Minibinder variants against sporulation protein YabP

The target was sporulation protein YabP from Clostridia.

Target sequence: MVEKEHSVLVERREKLTIKGGVLKVHSFDDSKIILETKLGFMELSGEDIHIEELNLEEGDLSAKGRFDGLKYLEERSLKEKGKGILSKILK

Starting binder sequence: SPEEERRRFTPAEKARLRALLDEQEAETRAGNIDRIMEVADQIIAIAARIGYDIVYLLMPNPEWANADPKLRPRFLKSVLQGVALFRRMVERQ

The predicted pose of the binder on its target:
Amino acid sequence: MVEKEHSVLVERREKLTIKGGVLKVHSFDDSKIILETKLGFMELSGEDIHIEELNLEEGDLSAKGRFDGLKYLEERSLKEKGKGILSKILK
Amino acid sequence: SPEEERRRFTPAEKARLRALLDEQEAETRAGNIDRIMEVADQIIAIAARIGYDIVYLLMPNPEWANADPKLRPRFLKSVLQGVALFRRMVERQ
């Protein structure tokens, strides 16, 4: 039996689908989505982007907008960006 | 196993979540940041019982909530998107 892998499909630069490996959404707004995945943290960038579907049980995500890029992030870079007011507020 | 530890929401929890999500949407459209955080705490606690970590769905960029007033509308828009996403997750259960 083949385990569900992590794959990304981008259609017409307007729809992005991730099948497998999405662990959680780290942060998002209309220009950026940061995901924690089995293969590391991932940045989706663009204009007027939004998450359309999220299934954390399957590890799937779809998003729409106008995508400029996707990038897997270095752990050190994310730690520097990951400091934030959220953890203080949610305490 | 981690998969066996995950539970479904009960009918009572679904009803409570629907009410809280309605309130969250209303408070977000009204721009009531303190109320958004209060309601979010209650939603997050219920989701945590079945193992869902959804903090960032309900507070996707919290530094914008208290920073430059020009960023607040973008924060509120993102909160509405997170509410809609989680509502669909609840109904999928």

All structures and outcomes here were computed, and none was confirmed by experiment.

Round 1. The mutation was P to E at binder position 60, a loop site that lay against target F28 and shared a backbone hydrogen bond with it. Against the starting design, the variant lost on predicted affinity and was dropped. It could not be placed reliably on the target. Proline's rigid ring may have shaped the loop for contact with F28.

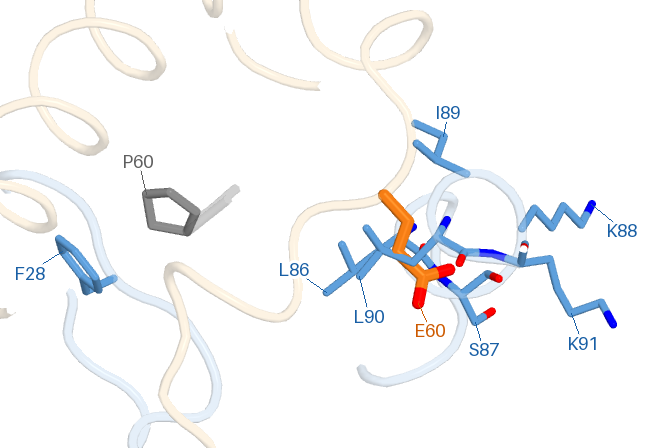
P to E at position 60, overlaid on the earlier pose, with the old side chain gray, the new one orange and target residues, including F28 and I89, blue. Each close-up shows one of several predicted models, with close polar atoms joined by dashes; some don't hold up in repeat predictions, and the text doesn't count them.

Round 2. M to I at position 89 changed a helix 4 residue that touched target L56. Modelled affinity stayed about level with the starting design, which was retained. Isoleucine rested on target L54 instead, apparently trading one hydrophobic contact for a comparable one.

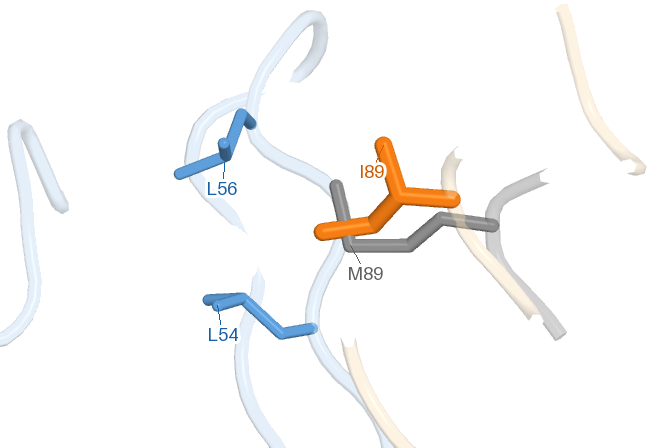
M to I at position 89, with target L54 and L56.

Round 3. S to N at position 78 replaced a helix 4 serine that only grazed target F28 and D29. Carrying it, the design was predicted to be a stronger binder, and it became the best design so far. The longer asparagine settled against target D29, probably filling space that serine left open, and binder R92 gained contact with target N55.

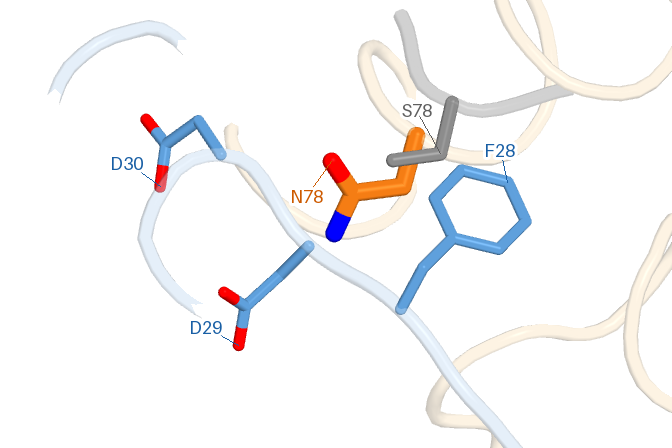
S to N at position 78, with target F28, D29 and D30.

Round 4. Y to F at position 56 removed the hydroxyl from a loop residue touching target H26, S27 and L86. Predicted recognition of the target was far poorer than in the best design so far, and the mutation was dropped. No dependable binding arrangement emerged, so contacts could not explain the loss.

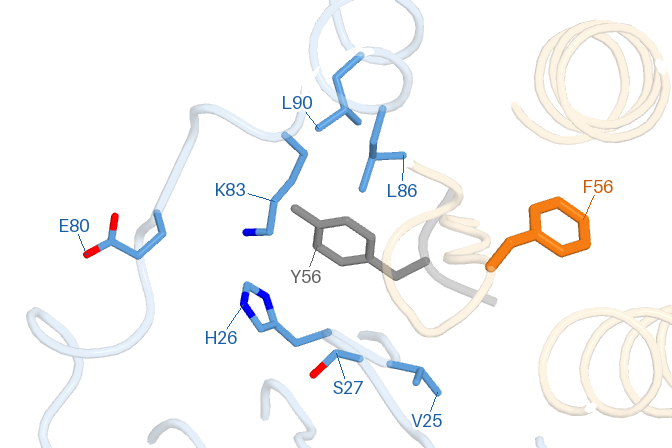
Y to F at position 56, overlaid on the earlier pose, near target H26, S27 and L86.

Round 5. R to L at position 74, in helix 4, replaced an arginine that formed a salt bridge with target D30. The computed effect on binding was strongly unfavorable, so arginine stayed. The variant's placement was uncertain, but leucine's inability to pair with an acidic side chain was a likely cause.

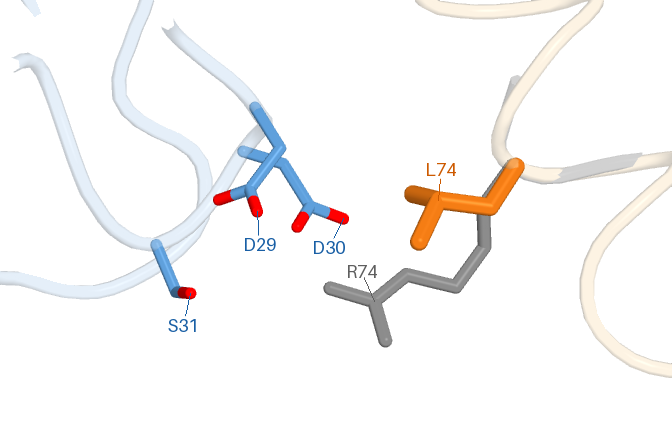
R to L at position 74, overlaid on the earlier pose, with target D29, D30 and S31.

Round 6. The mutation was R to M at position 92, in helix 4. Arginine had formed a salt bridge with target E53, hydrogen bonded to the backbone of target L54 and touched N55 beside it. Against the best design so far, the variant lost heavily on predicted affinity and was discarded. Its position on the target was unresolved; methionine presumably could replace neither polar interaction.

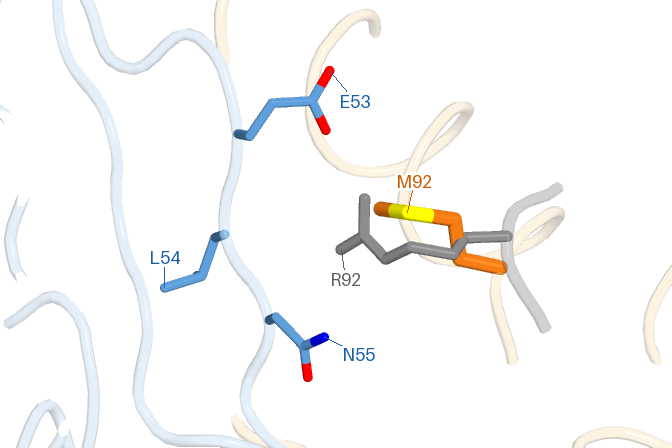
R to M at position 92, overlaid on the earlier pose, with target E53, L54 and N55.

Round 7. M to Q at position 89 replaced the methionine, which by then touched both target L54 and L56. The binder showed a gain in modelled affinity and became the best design so far. Glutamine lay against target N55 and L56 and hydrogen bonded to the L56 backbone, suggesting that an amide of similar length suited this site. Elsewhere, binder R74 and N78 gained polar contacts with target D29, binder P62 met target I89, and binder L85 left target L54.

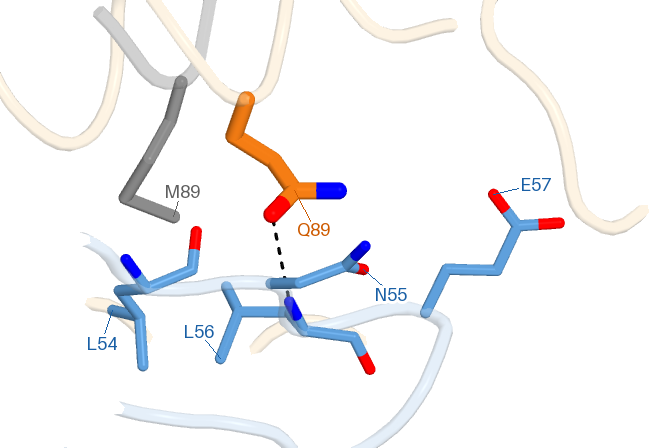
M to Q at position 89, with target L54, N55, L56 and E57.

Round 8. Y to M at position 52 changed a loop residue resting on target L56. With this mutation, the design was expected to bind far more weakly than the best design so far, and tyrosine was kept. Methionine still touched L56, while binder R74 and N78 lost their polar contacts with target D29. A flexible chain may have supported the loop less well than a ring, though the contacts did not settle the cause.

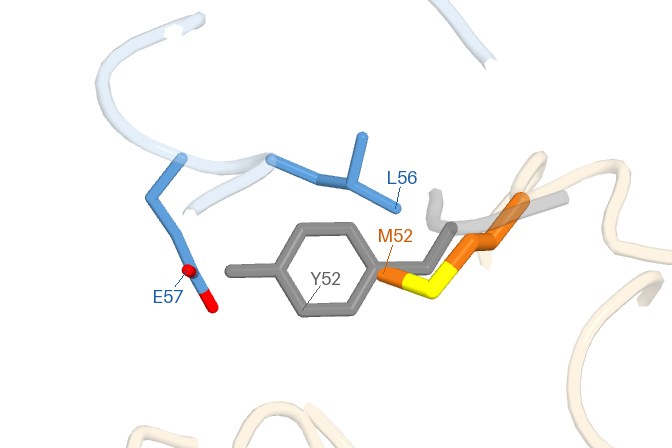
Y to M at position 52, with target L56 and E57.

Round 9. Q to Y at position 89 replaced the glutamine that touched target N55 and L56 and bonded to the L56 backbone. Modelled recognition was much poorer than in the best design so far, so glutamine stayed. No reliable complex was obtained. The rigid ring was perhaps too bulky for the site and unable to reproduce the hydrogen bond.

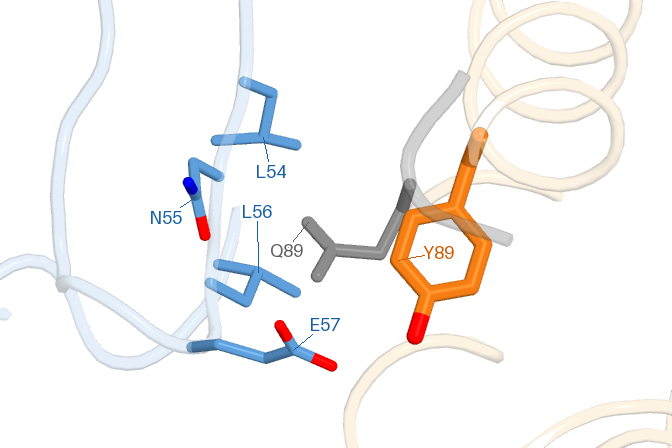
Q to Y at position 89, with target L54, N55, L56 and E57.

Round 10. R to N at position 88 shortened a helix 4 residue that hydrogen bonded to the backbone of target E52 and paired with target E53. The predicted effect on binding was very unfavorable, and the mutation was dropped. The binder's placement was left in doubt. Asparagine probably lacked both the reach and the charge for this acidic strand.

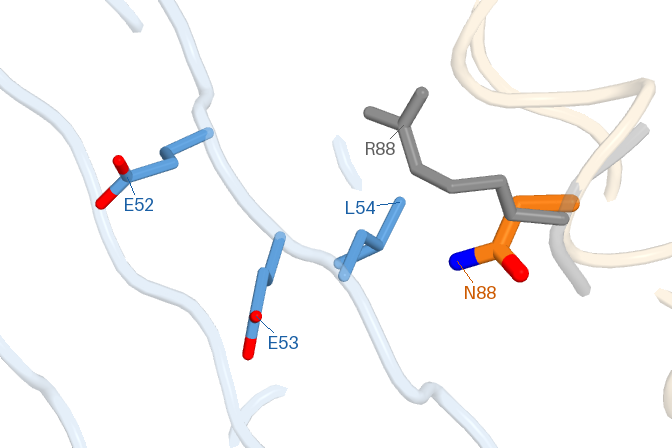
R to N at position 88, with target E52, E53 and L54.

Round 11. Y to G at position 56 removed the loop side chain lying against target H26 and L86. The variant won on predicted affinity by a wide margin and became the best design so far. Glycine only brushed target V25 through F28, and binder R74 and N78 lost their polar contacts with target D29, so the contacts did not explain the gain. Since phenylalanine had fared badly, the benefit may have come from shedding the ring or freeing the backbone.

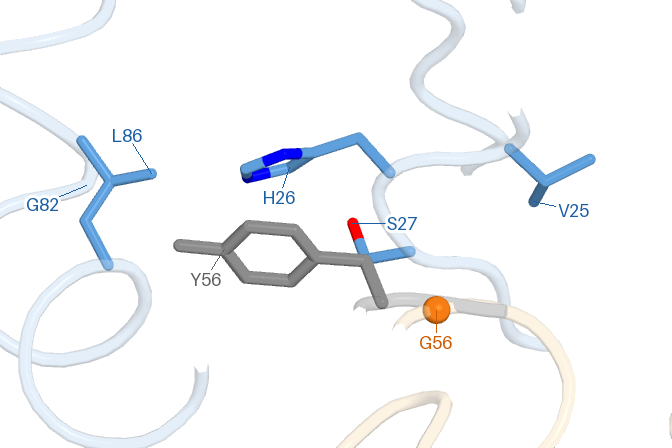
Y to G at position 56, with target V25, H26, S27 and L86.

Round 12. Y to S at position 52 put a small polar residue in place of the ring on target L56. Computed affinity fell far below that of the best design so far, and tyrosine stayed. Serine scarcely reached target K24, and the binder shifted. Among other changes, binder D53 exchanged its salt bridge with target K24 for contact with target L56. Together with round 8, this suggested that the ring helped seat the loop.

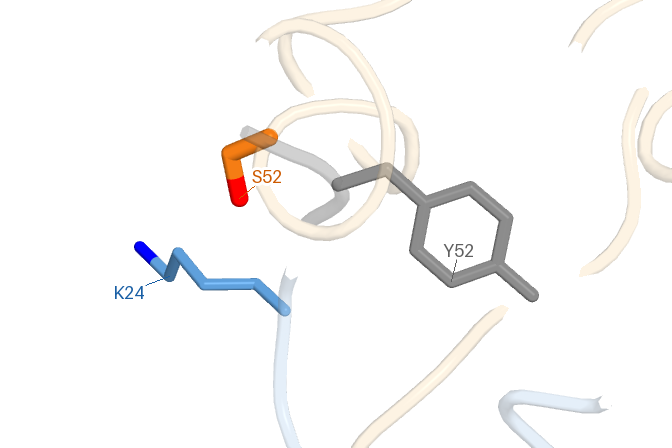
Y to S at position 52, with the earlier binder overlaid on the new pose, beside target K24.

Round 13. L to G at position 85 removed a helix 4 side chain nestled against target I51 and E53. The design was predicted to be a much weaker binder than the best design so far and was discarded. Glycine made no consistent target contact, probably leaving a gap and perhaps loosening the helix.

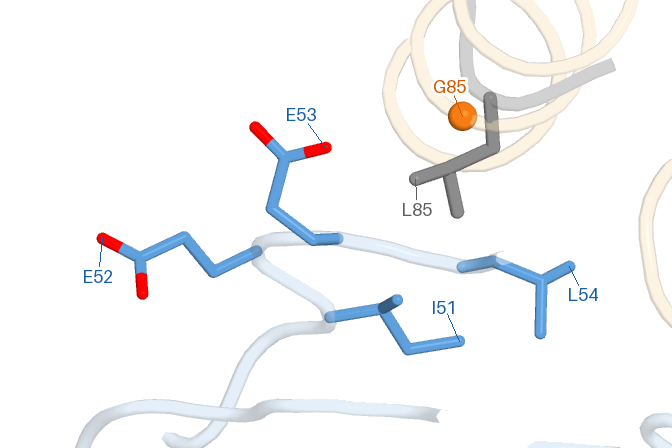
L to G at position 85, with target I51, E52, E53 and L54.

Round 14. G to W at position 82 added a large ring where helix 4 had only skimmed target F28. Predicted recognition was far poorer than in the best design so far, so glycine stayed. Tryptophan pressed against F28 and the binder moved. Binder G56 and L58 gained backbone hydrogen bonds to target V25, but binder Y52 and D53 lost their hold on target L56 and K24, respectively. The earlier arrangement likely had no room for the ring.

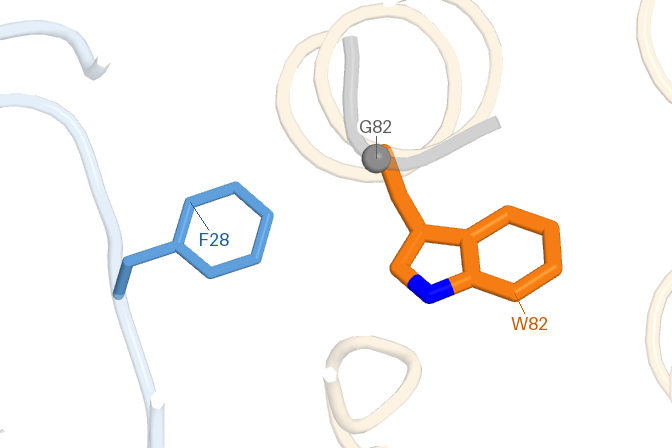
G to W at position 82, with target F28.

Round 15. R to W at position 92 replaced the arginine that engaged target E53, N55 and the L54 backbone. The modelled effect on binding was unfavorable, and arginine was kept. Tryptophan retained only the N55 contact, and binder R88 also lost its salt bridge with target E53. As with methionine, the missing charge and backbone hydrogen bond were the probable cost.

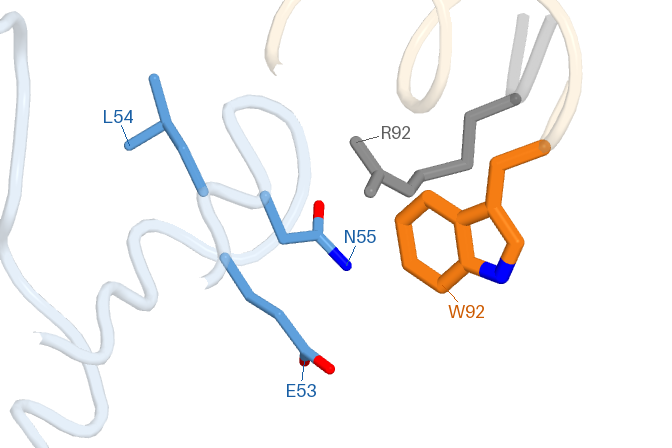
R to W at position 92, with target E53, L54 and N55.

Round 16. Q to R at position 81 changed a helix 4 residue that touched target F28 and hydrogen bonded to the backbone of target I51. The variant roughly tied with the best design so far on predicted affinity and was not carried forward. Arginine formed a salt bridge with target D30 instead, which may have offset the lost contacts.

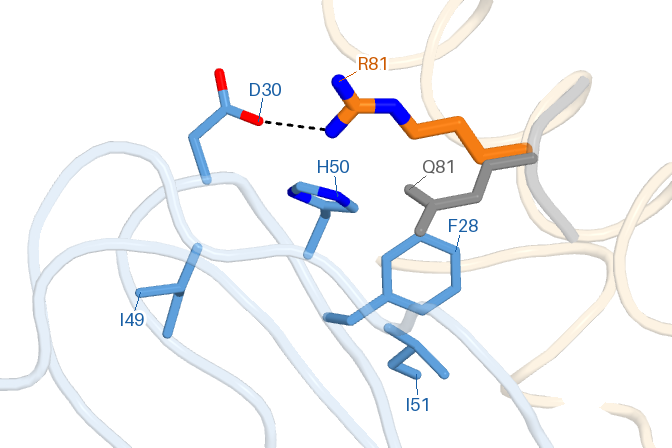
Q to R at position 81, with target F28, D30 and I51.

The best design overall came from round 11 and was predicted to bind far better than the start. It carried S to N at position 78, M to Q at position 89 and Y to G at position 56.

Final binder sequence: SPEEERRRFTPAEKARLRALLDEQEAETRAGNIDRIMEVADQIIAIAARIGYDIVGLLMPNPEWANADPKLRPRFLKNVLQGVALFRRQVERQ

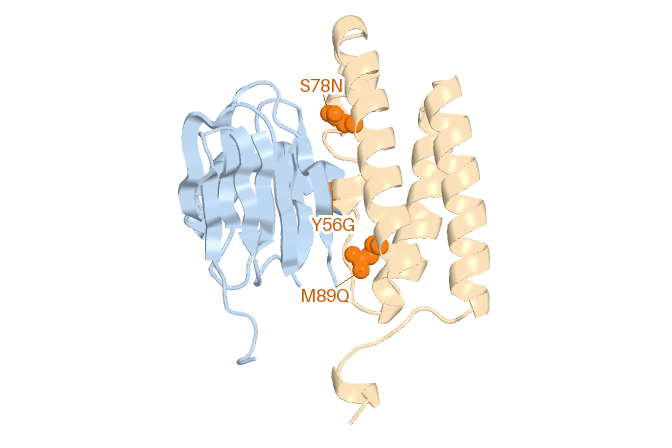
The final complex, with the target pale blue, the binder pale orange and the side chains that differ from the start as orange spheres.

The predictions favored an interface carried by binder helix 4 and the loop spanning positions 52 to 60. Along the helix, they favored arginine at 74 for target D30, and at 88 and 92 for target E53 and the neighboring backbone. Amides suited 78, beside target F28, and 89, at the backbone of target L56. Leucine suited 85, while 81 accepted glutamine or arginine. In the loop, they favored tyrosine at 52 against target L56, glycine at 56 and proline at 60 against target F28. They disfavored uncharged replacements for the three arginines, aromatic rings at 56, 82 or 89, glutamate at 60, and smaller side chains at 52 or 85.